The target is a DUF2247 family protein from Lysobacter, possibly a single domain of it.

Target sequence: MTNRALDYEFVRSLVSLTWREAYWGYQHGLIRWEALKDLAGDKLVQGSEKAYEIELAGLSAVEAHESEGLAKQLADQEMPTEVGRDQQVWLFLVLADLYLRRNEVEDAFADIEVIYADFGYPEEIEGFVRFMPPSDGYEPLTHSHQENLQRSHRLWVQYLQAHGFDTGVDASD

Starting minibinder: MTVEELFELFKDLLEYQLEKGKKEGISEDETFEKYAKAFITGAKFVLDEEDTKEFKELVEELRK

Backbone model:
């Protein structure tokens, strides 16, 4: 996986994690134990009285090692998700995070290639992975490098907008 | 991006696509040619002419 854990405030601004999704993200290093604690706190504010959420929300830093087991118990109490759902949620979050930082990283499209491989080559983002053959009849050799990058940016924006992320950019551009 | 970085990316992707293609009934030669062409096309936009030539040679060595 990437070497960057996401902040819970960012995650909650985009999705309402289930415990299965949160546990998956934790196991893959995409969030830290503090995010599990914060998610539990949000559940309690929303009116939940689950004992494992109360315990998890109350952990101190020296008790952080207990967070994984509590999150697992909470996840095991939920109905199983569709195959691939957890991965799809985190793929979106990672790509949304990268989009916000795209002008601060050395090569955002190189990072997308790493994400593509780390998430098992998901077909839904192939259109904006460099070096992947287009599936829509687009011919890169008939366009400039700048035009090809602009197309990739548009497809990245379209993907994010389809998942509810506000990029501030008209995807038809 | 270096030639070595691009070639490692190509090899990793090719390994995945060869396995996927087998499950879909696509020959290894067909898969290789599809992604070799795509990467050589893309290399022209991220590498200079000498490095693109080196990348092509690495791809041809891998074909053997």
């Amino acid at each position: 996986m990437t070497n960057r854990a996401l902040d819970y405030e960012f995650v909650r601004s985009l999705v309402s994690l289930t415990w299965r999704e949160a546990y998956w993200g934790y196991q893959h290093g995409l969030i830290r134990w503090e995010a599990l604690k914060d998610l539990a706190g949000d559940k309690l504010v929303q009116g939940s009285e689950k004992a494992y959420e109360i315990e998890l929300a109350g952990l101190s830093a020296v008790e952080a090692h207990e967070s994984e087991g509590l999150a697992k118990q909470l996840a095991d109490q939920e109905m199983p998700t569709e195959v691939g759902r957890d991965q799809q949620v985190w793929l979106f979050l990672v790509l949304a995070d990268l989009y916000l930082r795209r002008n601060e990283v050395e090569d955002a499209f190189a990072d997308i290639e790493v994400i593509y491989a780390d998430f098992g080559y998901p077909e839904e983002i192939e259109g904006f992975v460099r070096f992947m053959p287009p599936s829509d009849g687009y011919e890169p050799l008939t366009h400039s490098h700048q035009e090809n990058l602009q197309r990739s940016h548009r497809l990245w924006v379209q993907y994010l907008q389809a998942h509810g992320f506000d990029t501030g950019v008209d995807a038809s551009d | 991006m270096t030639v070595e970085e691009l070639f490692e990316l190509f090899k990793d992707l090719l390994e995945y696509q060869l396995e996927k293609g087998k499950k879909e009934g696509i020959s290894e030669d067909e898969t290789f040619e599809k992604y070799a062409k795509a990467f050589i096309t893309g290399a022209k936009f991220v590498l200079d002419e000498e490095d693109t030539k080196e990348f092509k040679e690495l791809v041809e060595e891998l074909r053997k």

All structures and binding effects here are model predictions, so experiments might show something different.

## Trial 1: Lys44Ile

Q: What does Lys44Ile, in the binder's second helix, do to binding?

A: It greatly enhances predicted binding. Lys44 has no lasting target contact, whereas isoleucine grazes target Leu141, and binder Phe45 gains contact with target Pro140. A nonpolar side chain probably suits this hydrophobic patch better than a charge. The variant becomes the parent sequence, the best design so far and the basis for further substitutions.

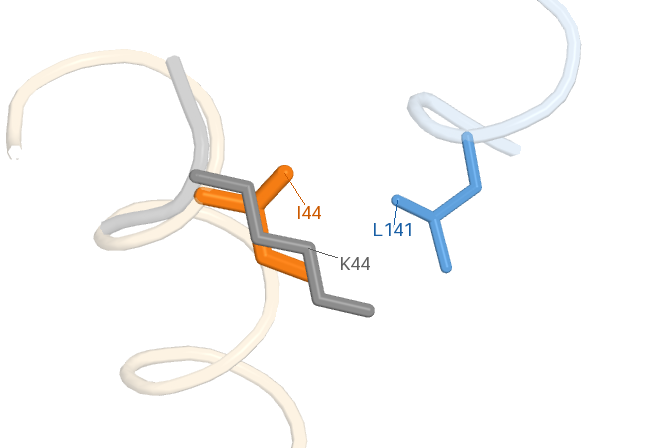
Lys44Ile near target Leu141, with the old side chain gray, the new one orange and target residues blue. Here and below, any dashes link polar atoms that lie close in one sampled model; some don't hold up in repeat predictions, and the text doesn't count them.

## Trial 2: Tyr35Phe and Ile44Gln

Q: Would Tyr35Phe with Ile44Gln make a stronger or weaker candidate?

A: Much weaker, it seems: the model cannot place the binder reliably. In the parent sequence, Tyr35 rests against target Met132 and Pro133. Losing its hydroxyl, making position 44 polar again, or both could be responsible.

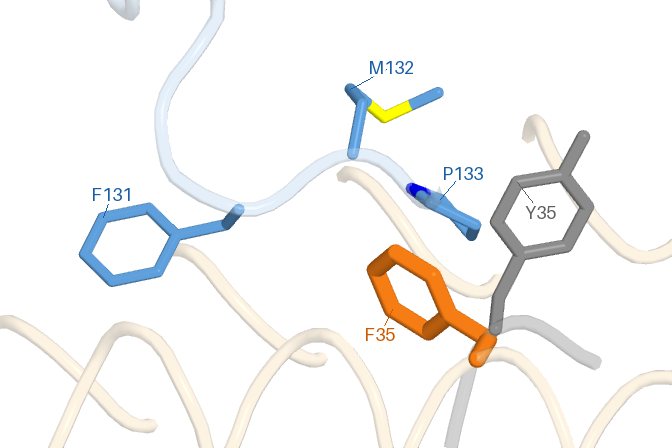
Tyr35Phe beside target Phe131, Met132 and Pro133.

## Trial 3: Leu6Phe and Phe45Leu

Q: What is the call on Leu6Phe with Phe45Leu: keep, cut or indifferent?

A: Cut; predicted binding worsens. Position 6, in the first helix, still meets target Phe131. Leu45 retains target Pro140 and Leu141 but loses His145, and binder Met1, Lys34 and Val46 lose contacts too. The missing ring at 45 may matter, but neither substitution is isolated.

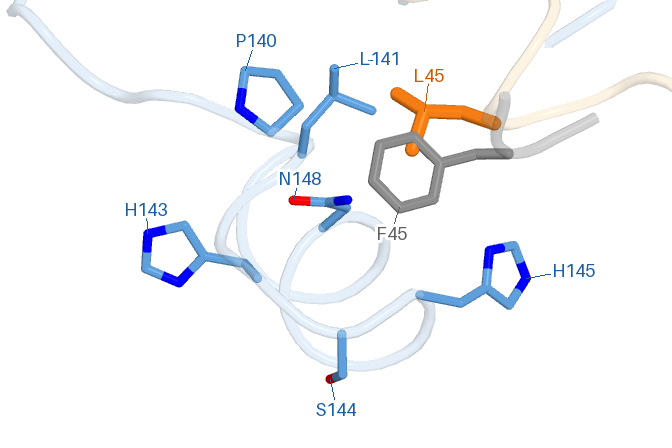
Phe45Leu among target Pro140, Leu141 and His145.

## Trial 4: Leu9Met and Lys34Met

Q: Leu9Met with Lys34Met is predicted to beat the parent sequence. Agree or disagree?

A: Disagree; it is predicted to bind far worse. Binder Leu9 had lain against target Glu113 and Phe131, and Lys34 against Pro133. With both methionines, no dependable binding arrangement emerges, leaving the cause unclear.

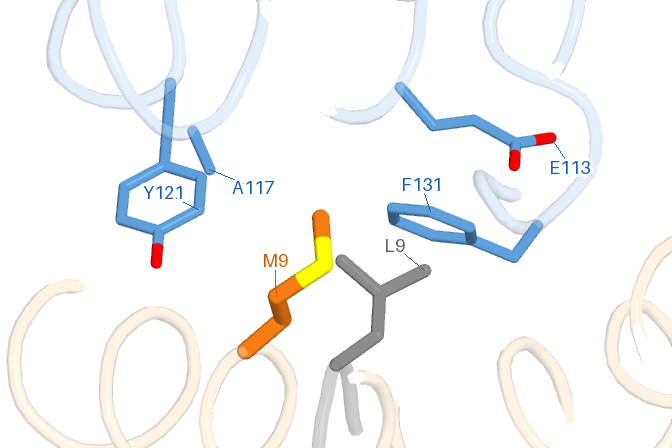
Leu9Met near target Glu113, Tyr121 and Phe131.

## Trial 5: Gly42His

Q: How does Gly42His, in the second helix, affect binding?

A: It greatly enhances predicted binding. Glycine only brushes target Phe131, while histidine lies against both Arg130 and Phe131, plausibly filling empty space with its ring. Target Phe131 also gains binder Leu13 as a partner, while losing Met1, Leu6 and Val46. This becomes the parent sequence.

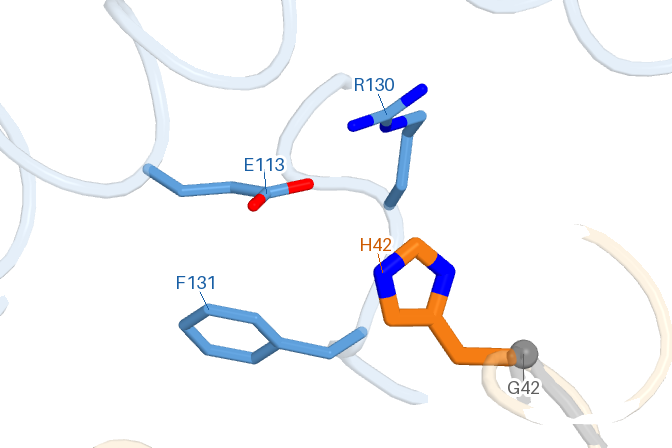
Gly42His with target Glu113, Arg130 and Phe131.

## Trial 6: Gln17Met

Q: Is the Gln17Met variant a stronger or weaker candidate?

A: Far weaker, the model suggests. Gln17, in the first helix, lightly touches target Met132. Methionine might seem a natural partner for that nonpolar residue, yet it forms no stable target contact here, and binder Leu13 loses Met132 as well.

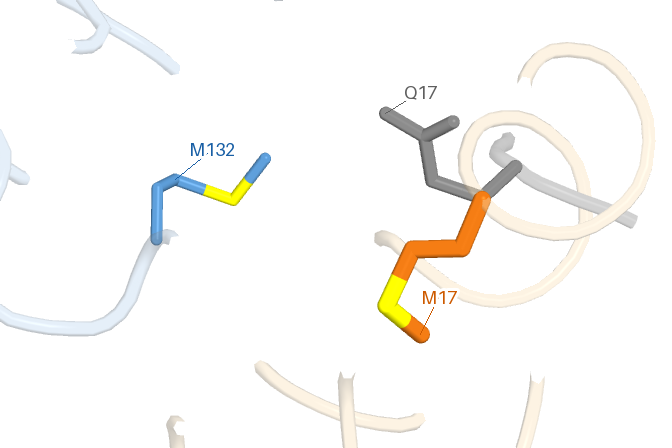
Gln17Met near target Met132.

## Trial 7: Phe45Val

Q: Keep, cut or indifferent on Phe45Val?

A: Cut; computed binding declines. Binder Phe45 spans target Pro140, Leu141 and His145, but valine reaches only His145 and is probably too small for the patch. A new backbone hydrogen bond between binder Asp12 and target Tyr121 does not compensate.

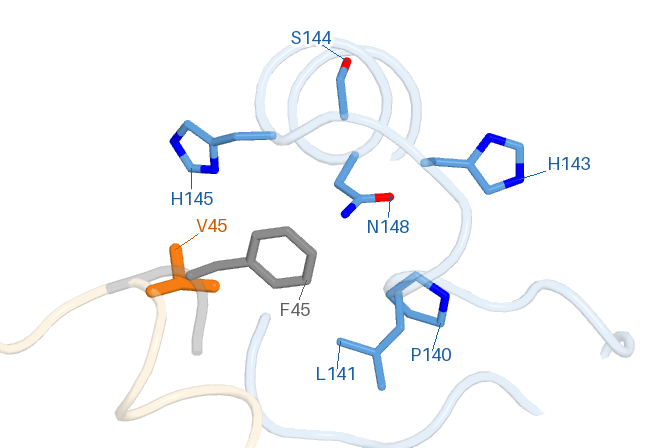
Phe45Val facing target Pro140, Leu141 and His145.

## Trial 8: His42Gln and Phe45Asn

Q: The claim is that His42Gln with Phe45Asn improves predicted binding. Does it hold?

A: No; predicted binding is far worse. Gln42 keeps target Phe131 but loses Arg130. Asn45 hydrogen-bonds to target His145 but gives up Pro140 and Leu141. Both replace a ring with an amide, probably covering less of the target, though their effects cannot be separated.

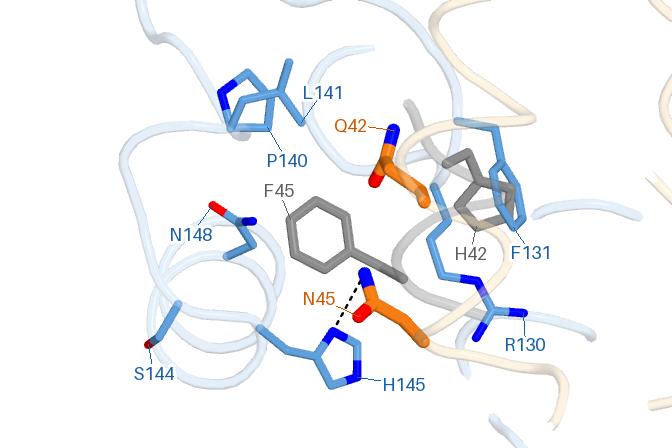
His42Gln and Phe45Asn with target Arg130, Phe131, Pro140, Leu141 and His145.

## Trial 9: Leu13Trp

Q: What does Leu13Trp do to binding?

A: It severely impairs predicted binding. From the first helix, tryptophan touches the same target residues as leucine: Tyr121, Phe131 and Met132. However, binder Lys34 loses target Pro133 and binder Tyr35 loses Met132, suggesting that the bulk displaces the second helix.

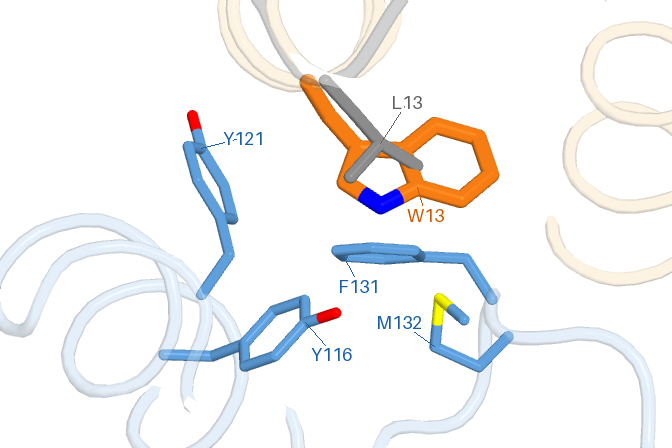
Leu13Trp among target Tyr116, Tyr121, Phe131 and Met132.

## Trial 10: Phe45Tyr

Q: Would Phe45Tyr give a stronger or weaker candidate?

A: Weaker, by prediction. Tyrosine keeps target Leu141 and His145 and hydrogen-bonds to the backbone of Pro140 and His143, but no longer nestles against Pro140. Those bonds may not repay the cost of accommodating a hydroxyl.

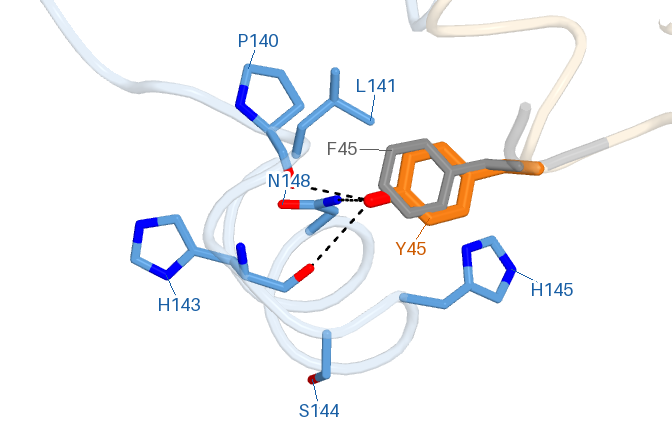
Phe45Tyr beside target Pro140, Leu141, His143 and His145.

## Trial 11: Asp12Phe

Q: What is the verdict on Asp12Phe: keep, cut or indifferent?

A: Cut; modelled binding falls sharply. Asp12, in the first helix, just reaches target Tyr121. Phenylalanine makes fuller contact, but binder Tyr16 loses Tyr121 and binder Leu13 loses target Met132. The ring seems to compete with its neighbours.

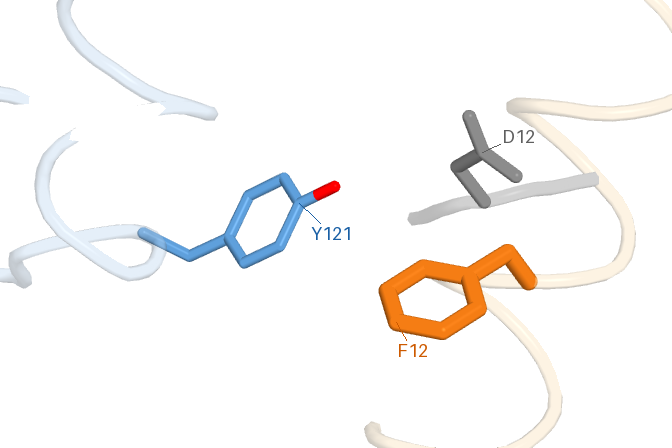
Asp12Phe next to target Tyr121.

## Trial 12: Gln17Met and Tyr35His

Q: Gln17Met with Tyr35His is predicted to beat the parent sequence. Agree or disagree?

A: Agree; it is expected to bind better. His35 preserves tyrosine's contacts with target Met132 and Pro133, and Met17 now settles against Met132. Since Gln17Met alone fares badly, the smaller ring at 35 may make room for methionine, although Tyr35His is untested alone. Both enter the parent sequence.

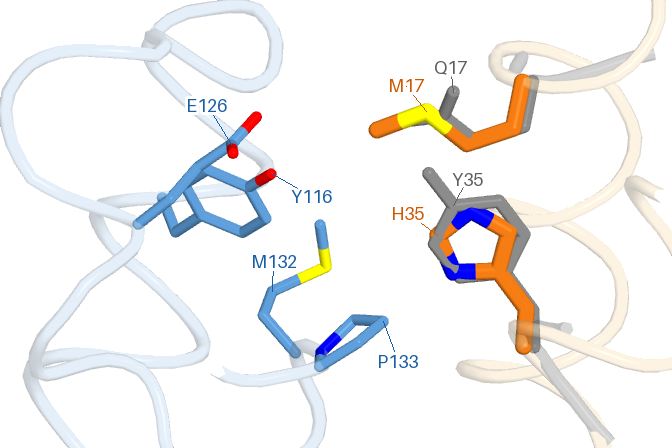
Gln17Met and Tyr35His with target Tyr116, Glu126, Met132 and Pro133.

## Trial 13: Thr31Val

Q: How does Thr31Val change binding?

A: It greatly impairs predicted binding. Neither residue holds a target contact, but binder His35, a turn along the second helix, loses target Met132 and Pro133. Threonine's hydroxyl may help position this stretch indirectly.

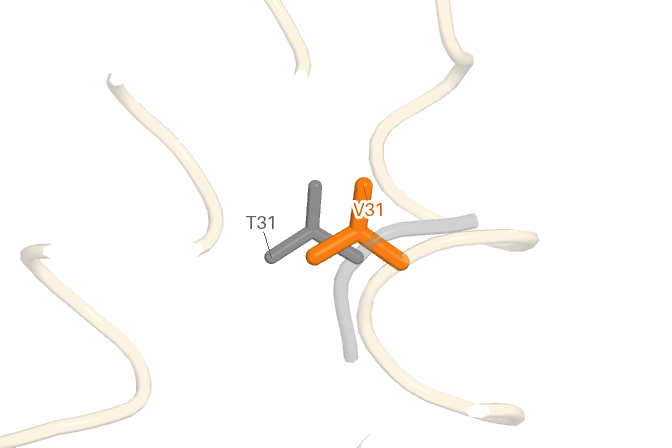
Thr31Val, with no target residue close enough to draw.

## Trial 14: Thr2Ser

Q: Is the Thr2Ser variant stronger or weaker?

A: Neither; it seems equivalent in the model. Both residues sit in the binder's opening loop without engaging the target, so the lost methyl probably matters little. Thr2 stays.

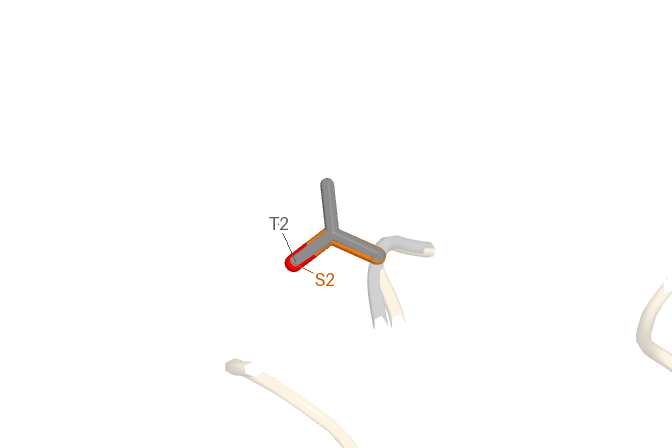
Thr2Ser, with no target residue nearby.

## Trial 15: Glu54Lys

Q: Keep, cut or indifferent on Glu54Lys?

A: Indifferent; predicted binding is about flat. Neither side chain on this third helix engages the target, which likely explains why reversing the charge is tolerated. Glu54 stays.

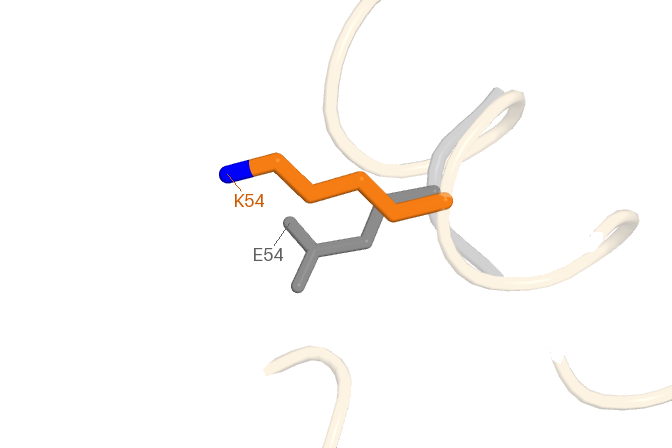
Glu54Lys, with no target residue in drawing range.

## Trial 16: Phe39Ala

Q: The claim is that Phe39Ala makes a better predicted binder. Agree or disagree?

A: Disagree; it is predicted to bind worse. Binder Phe39 leans on target Phe131, which alanine scarcely reaches. The lost aromatic contact apparently outweighs a new hydrogen bond from binder His42 to target Glu113 and a contact between binder Ala38 and target Met132.

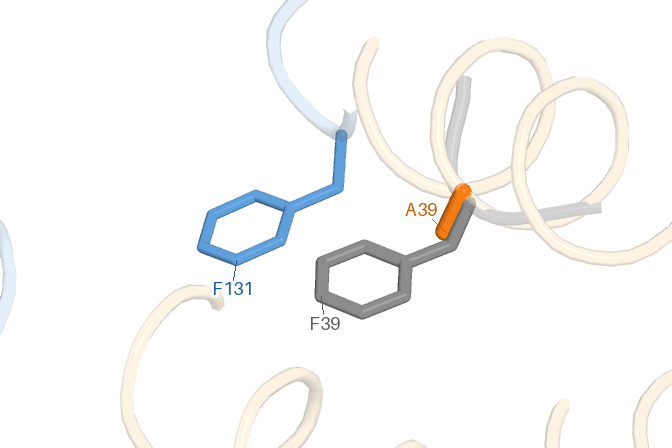
Phe39Ala beside target Phe131.

## Trial 17: Lys34Arg

Q: What does Lys34Arg do to binding?

A: It sharply impairs predicted binding, despite conserving charge. Lysine lies along target Pro133, whereas arginine only skims it, and binder His35 loses Met132 and Pro133. The broader tip may unseat this stretch. New salt bridges, from binder Lys20 to target Glu126 and binder Lys37 to target Glu139, do not rescue it.

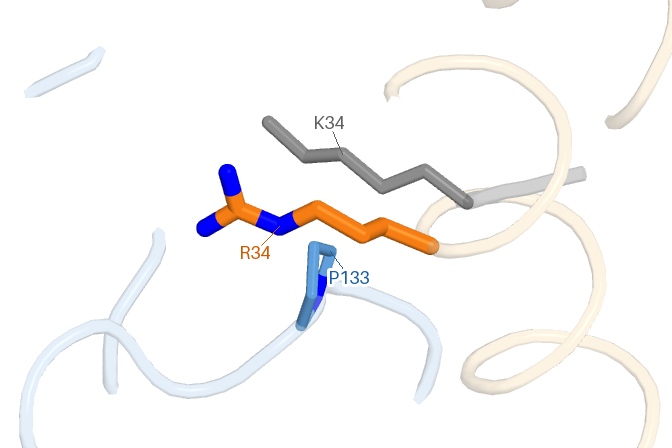
Lys34Arg next to target Pro133.

## What the target wants

The best design comes from trial 12. It carries Gln17Met, Tyr35His, Gly42His and Lys44Ile, and is predicted to bind far better than the start.

Final sequence: MTVEELFELFKDLLEYMLEKGKKEGISEDETFEKHAKAFITHAIFVLDEEDTKEFKELVEELRK

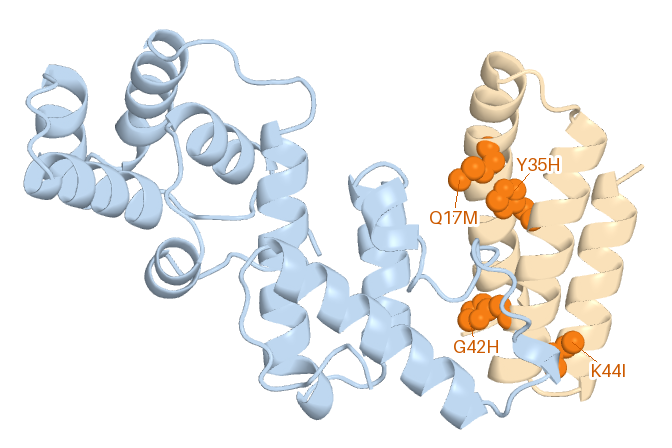
The final complex, with the target pale blue, the binder pale orange and side chains that differ from the start as orange spheres.

The predictions favor close, mostly nonpolar contact from the binder's first two helices. Around the target's Arg130 to Pro133 loop, they favor a medium-sized leucine at 13, rings at Phe39 and His42, lysine at 34, and Met17 when paired with His35. By target Pro140, Leu141 and His145, they favor nonpolar Ile44 and the plain aromatic ring of Phe45. Binder Tyr16 meets target Tyr121 and binder Lys20 forms a salt bridge with target Glu123, though neither position is varied.

The predictions argue against added bulk at binder positions 12 and 13, shrinking Phe39 or Phe45, and trading close fit for hydrogen bonds or salt bridges. Even conservative substitutions at 31 and 34 are costly in the model, while those tried at 2 and 54 make little difference.